Mutational series of a minibinder against a DUF2147 domain-containing protein

The target is a DUF2147 domain-containing protein from Burkholderiales.

Target sequence: MKKTLVPLFFAAFSLLGFSYAYAQNLDTITGNWTTFDDGTNQPAAIVRISEKNGLFFGVITKLLDPKAPVNCDKCQDLRKGKPLVGMEILSGLKKTGDLYVGGYILDPDEGEIYKVEMRPTDGGNKLDVRGYVGIPLLGRTQIWNRER

Starting binder sequence: SPPPTEADRKEFERLVEEVLNGPNGVEALRRMAEIVGAAKTPEDLKFYAAAALGYLIRKGKEHVFEKFVDIVFLKKNPSEEDLEDALDAIRAA

All structures and binding outcomes described here come from computational predictions of the complex, and none has been measured.

Trial 1. The binder mutations Leu53Met/Lys76Gln are predicted to diminish binding relative to the starting design. In that design, Leu53 in helix 3 only grazes target Leu137, while the loop residue Lys76 rests against target Glu112. The variant cannot be placed reliably on the target, so its contacts are unknown and neither mutation can be singled out.

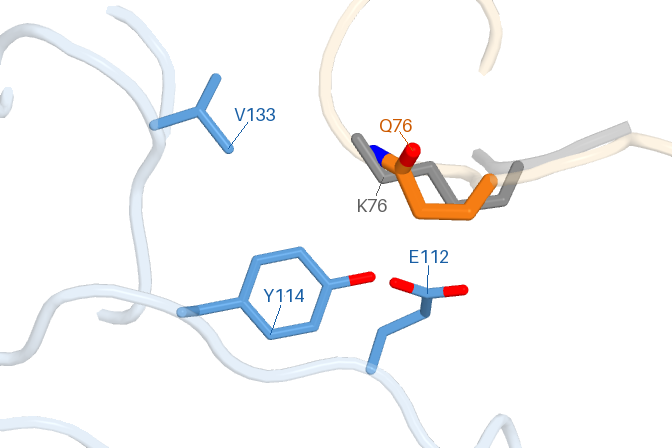
Lys76Gln near target Glu112, Tyr114 and Val133, with the old side chain in gray, the new one in orange and target residues in blue. The close-ups each come from a single predicted structure, whose polar contacts are dashed; the text goes by what most predictions agree on, which may be fewer bonds.

Trial 2. Leu53Trp/Val69Ser is strongly disfavored by the calculation. Binder Val69 in helix 4 originally lies against target Leu138, and the variant has no dependable binding geometry. A polar serine may give up that hydrophobic contact, and the bulky tryptophan may crowd target Leu137.

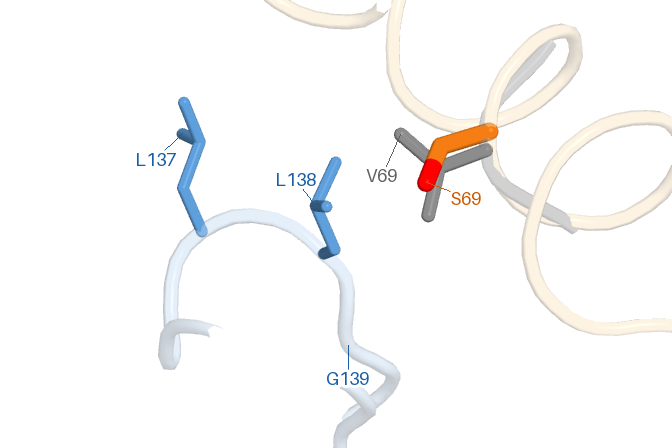
Val69Ser, overlaid on the earlier design's pose, with target Leu137, Leu138 and Gly139.

Trial 3. Lys46Glu leaves predicted binding about the same. Either side chain at this helix 3 position contacts target Ile135, suggesting that the contact depends more on their shared aliphatic stem than on charge. The starting design remains the running best.

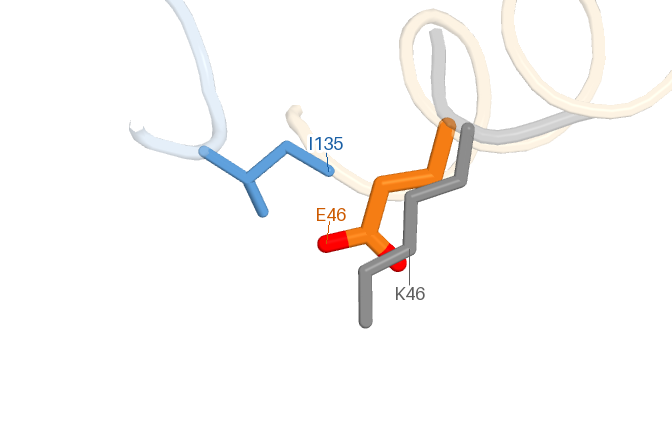
Lys46Glu beside target Ile135.

Trial 4. Leu74Gln/Lys76Asn is a much poorer predicted binder. Leu74 in binder helix 4 originally sits against target Tyr114, Tyr132, Val133, Gly139 and Arg140, with a backbone hydrogen bond to Tyr114. The variant's placement is uncertain. Glutamine probably suits this largely nonpolar site poorly, although shortening binder Lys76 beside target Glu112 may also contribute.

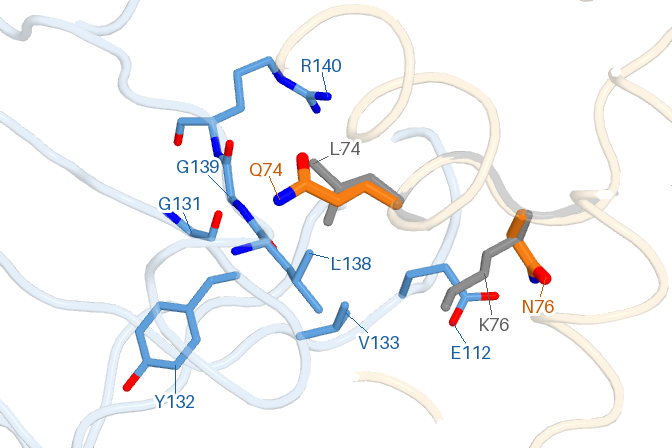
Leu74Gln/Lys76Asn, overlaid on the earlier design's pose, with target residues including Glu112, Tyr132, Val133 and Arg140.

Trial 5. Asp70Ala/Lys76Arg is expected to hurt binding. Binder Asp70 in helix 4 forms a salt bridge with target Arg140 that alanine cannot make, whereas arginine preserves the positive charge near target Glu112. Losing the bridge is a plausible cause, but the mutations are tested together and yield no reliable complex.

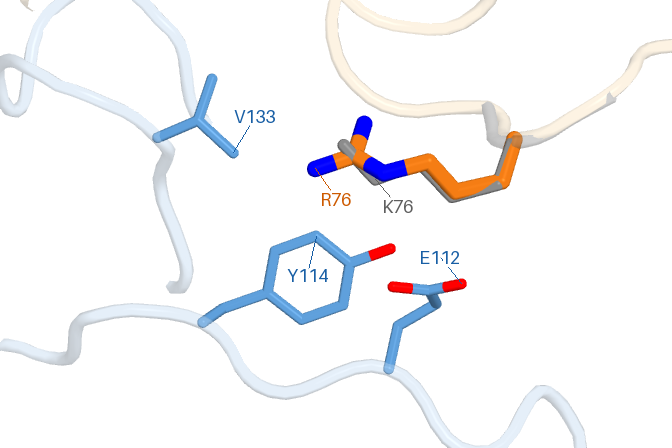
Lys76Arg with target Glu112, Tyr114 and Val133.

Trial 6. With Ala49Ile/Lys75Arg, predicted binding is much weaker. In the running best, Ala49 in helix 3 meets target Leu138, and the loop residue Lys75 forms a salt bridge with target Glu110. The variant has no well-defined position on the target. A branched isoleucine may not fit where alanine does, and arginine may alter the geometry of the charge pair.

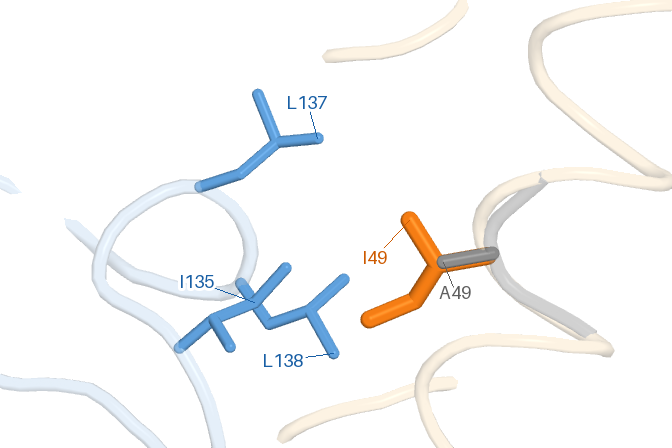
Ala49Ile, overlaid on the earlier design's pose, with target Ile135, Leu137 and Leu138.

Trial 7. Pro42Asp/Glu66Gln is predicted to boost binding and becomes the running best. Neither original residue has a consistent contact with the target. Now Asp42 in helix 3 forms a salt bridge with target Lys115 and touches target Gly134, while Gln66 in helix 4 hydrogen-bonds to the backbone of target Gly139. Both add polar interactions around the hydrophobic contacts, and either or both could account for the gain.

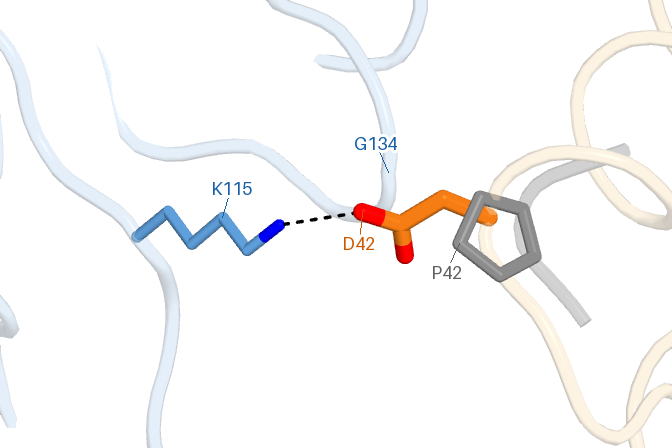
Pro42Asp with target Lys115 and Gly134.

Trial 8. Ala49Leu is strongly disfavored by the calculation relative to the new running best. The methyl group of binder Ala49 already reaches target Leu138, and with leucine the complex is no longer modelled with confidence. This single mutation suggests that there is little room here, in keeping with the isoleucine variant of trial 6.

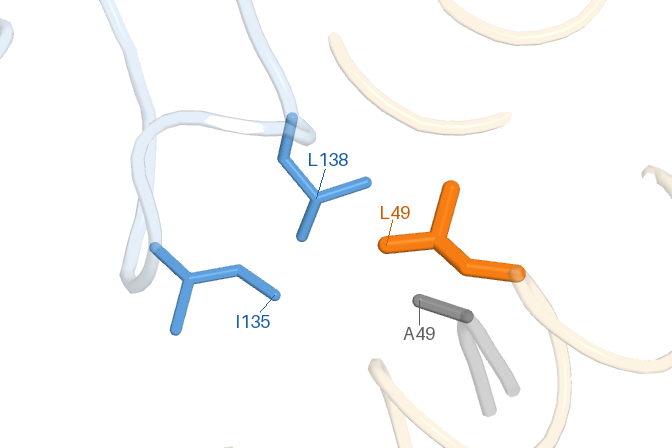
Ala49Leu with target Ile135 and Leu138.

Trial 9. Phe73Tyr is a better predicted binder and is carried forward. Phe73 in binder helix 4 contacts target Leu138; tyrosine retains that contact and also reaches target Val133. The hydroxyl extends the side chain while preserving its aromatic ring, so the benefit may come from fuller coverage of this target loop.

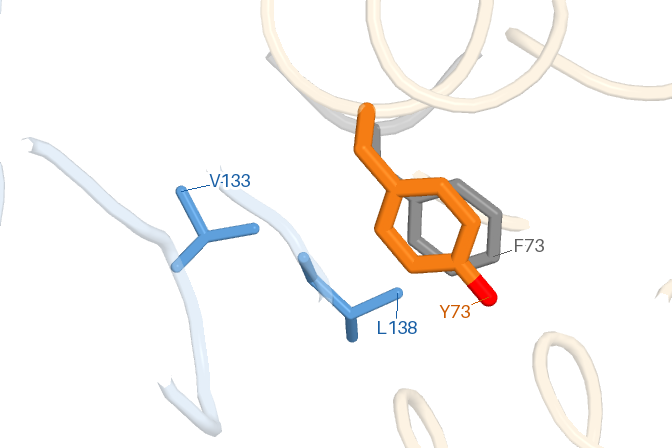
Phe73Tyr with target Val133 and Leu138.

Trial 10. Leu74Met is predicted to diminish binding. Methionine keeps the backbone hydrogen bond to target Tyr114 and the contacts with target Tyr114, Val133 and Gly139, and adds target Tyr132. However, the salt bridge between binder Asp70 and target Arg140 disappears. The longer, more flexible side chain may disturb its surroundings enough to outweigh the added contact.

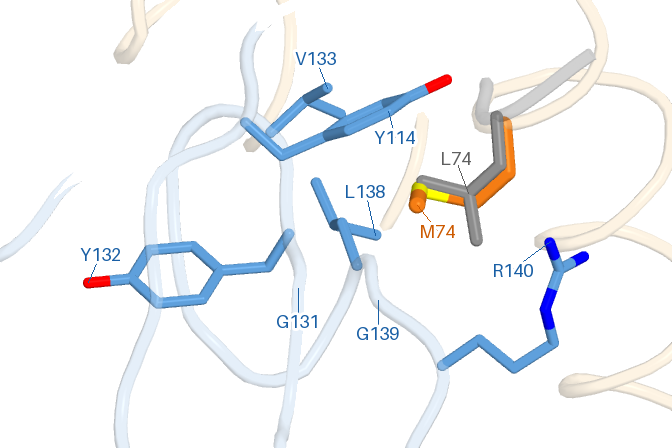
Leu74Met among target residues including Tyr114, Tyr132, Val133 and Arg140.

Trial 11. Phe65Met/Asp70Tyr is expected to hurt binding severely. These helix 4 mutations remove both the aromatic ring lying against target Leu137 and the carboxylate paired with target Arg140. Either loss could matter, and the variant's placement is too uncertain to show what the new side chains do.

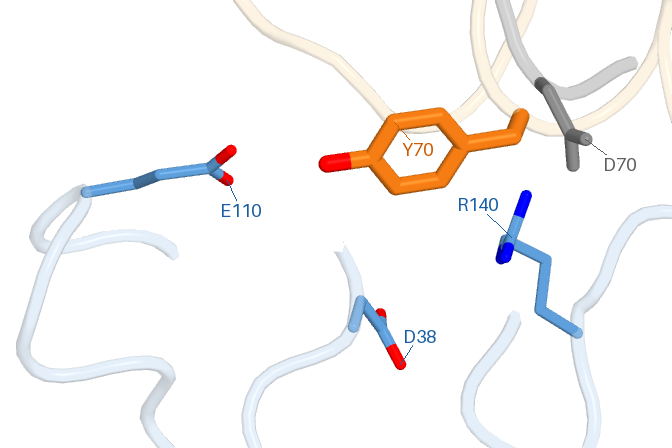
Asp70Tyr with target Asp38, Glu110 and Arg140.

Trial 12. Tyr73Phe/Leu74Met is a poorer predicted binder than the running best. Both binder positions lose contact with target Val133. Met74 also lacks the backbone hydrogen bond to target Tyr114, although it lies against target Tyr114, Leu138 and Gly139. The result agrees with trials 9 and 10, which separately favor tyrosine and leucine at these positions.

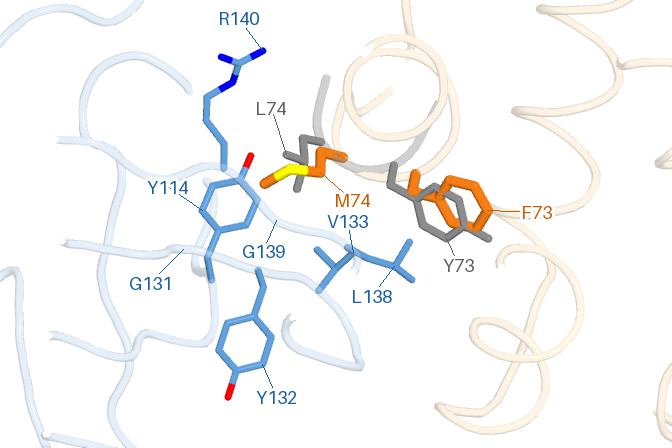
Tyr73Phe/Leu74Met among target residues including Tyr114, Val133, Leu138 and Gly139.

Trial 13. For Val69Phe/Asp70Tyr, predicted binding is far weaker. Two large rings replace the binder's compact valine at target Leu138 and its acidic partner for target Arg140, and no trustworthy arrangement of the complex emerges. Crowding and loss of the salt bridge are both plausible causes.

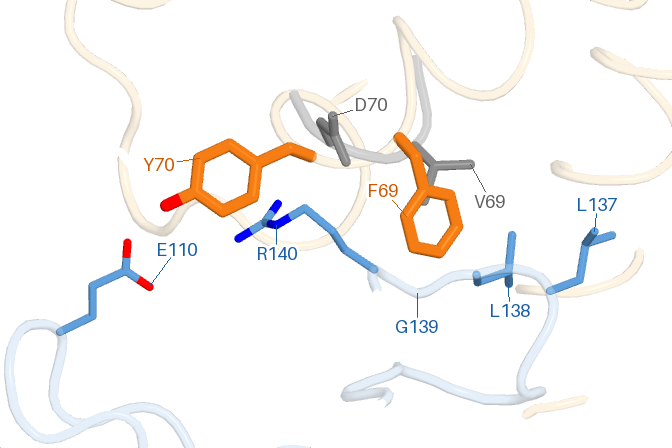
Val69Phe/Asp70Tyr, overlaid on the earlier design's pose, with target residues including Leu137, Leu138 and Arg140.

Trial 14. Leu45Ile/Phe65Val is predicted to diminish binding sharply. Leu45 in binder helix 3 brushes target Val133, Gly134 and Leu138, whereas isoleucine keeps only the light contact with Leu138. Binder Val65 has no consistent target contact, probably because it is too short to reach target Leu137 as phenylalanine does. The share of each mutation is unresolved.

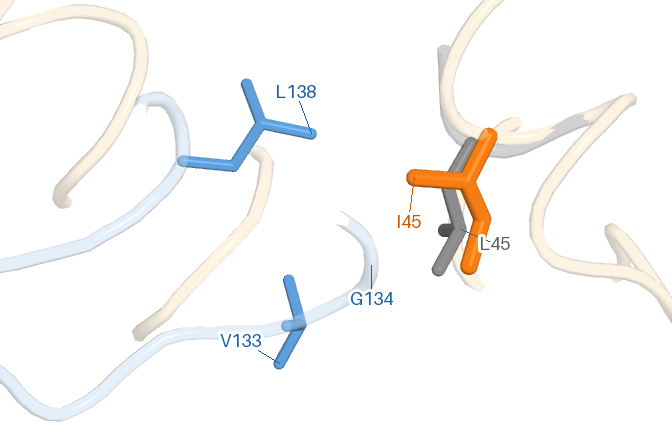
Leu45Ile with target Val133, Gly134 and Leu138.

Trial 15. Leu74Phe is strongly disfavored by the calculation. Phenylalanine retains leucine's interactions and adds contacts with target Gly131, Tyr132, Leu138 and Arg140. Elsewhere, binder Phe65 reaches target Leu138, and binder Lys76 gains a salt bridge with target Glu112. These contacts do not explain the result, which shows that a design can touch more of the target and still fare worse.

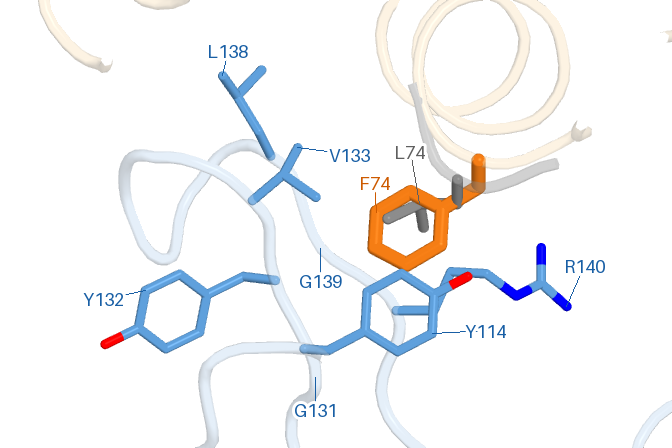
Leu74Phe among target residues including Tyr114, Gly131, Tyr132, Leu138 and Arg140.

Trial 16. Lys46Glu/Ala49Gly is expected to help binding and becomes the running best. Glu46 maintains the contact with target Ile135, Gly49 only skims target Leu138 where alanine rested against it, and binder Val69 gains a contact with target Gly139. Removing the methyl group may let the target loop settle closer to helix 4. The neutral result for Lys46Glu in trial 3 points toward glycine as the cause, although that test uses an earlier background.

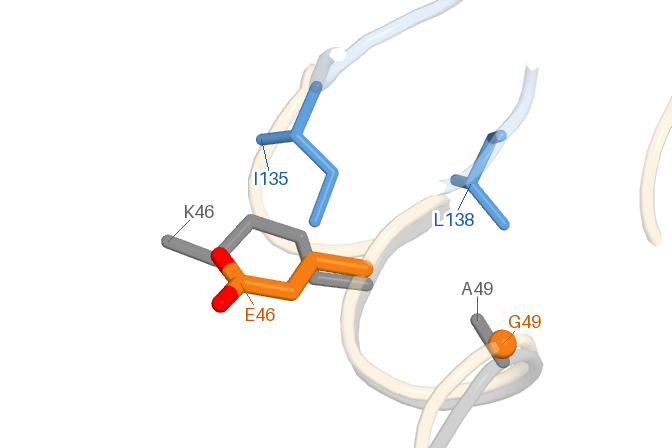
Lys46Glu/Ala49Gly with target Ile135 and Leu138.

Trial 17. Leu45Ala/Phe65Ser is a much poorer predicted binder. Ala45 loses the light contacts with target Val133 and Gly134 and only grazes target Leu138, while Ser65 gives up the contact with target Leu137. As in trial 14, reduced hydrophobic coverage of the target loop is a likely cause, but the two positions again change together.

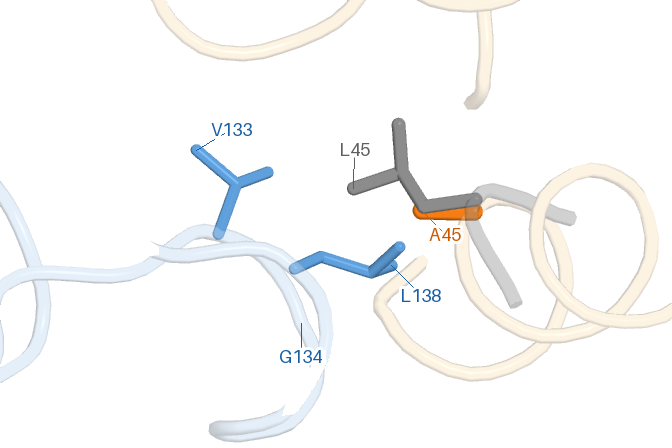
Leu45Ala with target Val133, Gly134 and Leu138.

The best design overall is that of trial 16, which carries Pro42Asp/Lys46Glu/Ala49Gly/Glu66Gln/Phe73Tyr. Its predicted binding is far stronger than that of the starting design, and its interface is modelled with confidence.

Final binder sequence: SPPPTEADRKEFERLVEEVLNGPNGVEALRRMAEIVGAAKTDEDLEFYGAAALGYLIRKGKEHVFQKFVDIVYLKKNPSEEDLEDALDAIRAA

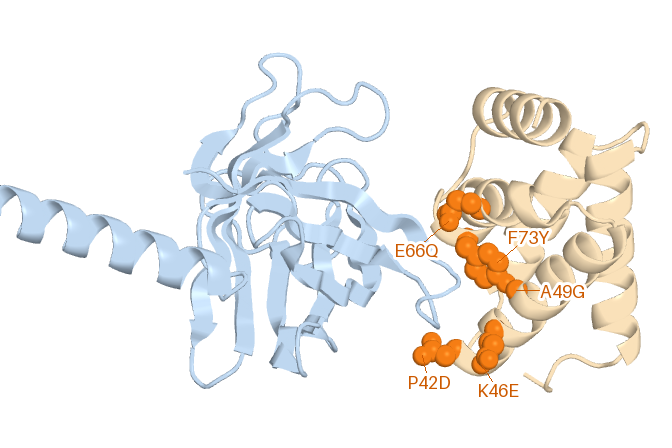
The whole final complex, with the target in pale blue, the binder in pale orange and side chains that differ from the start as orange spheres.

For this target, the predictions favor a binder whose helices 3 and 4 fit closely around the hydrophobic target loop bearing Val133, Ile135, Leu137 and Leu138. Binder Phe65, Val69, Tyr73 and Leu74 supply most of the nonpolar surface, with Leu45 in light contact. Tyrosine is preferred to phenylalanine at position 73, and leucine to methionine or phenylalanine at position 74, which also makes a backbone hydrogen bond to target Tyr114. Binder position 49 is best kept very small, while position 46 accepts either lysine or glutamate.

Around this core, the favored design has aspartates at positions 42 and 70, paired with target Lys115 and Arg140 respectively, and a glutamine at position 66 that hydrogen-bonds to the backbone of target Gly139. The calculations argue most directly against bulk at binder position 49 and phenylalanine at position 74. On the less direct evidence of paired mutations, they also disfavor a polar residue at 74, a polar or bulky residue at 69, loss of the acid at 70, and smaller replacements for Phe65.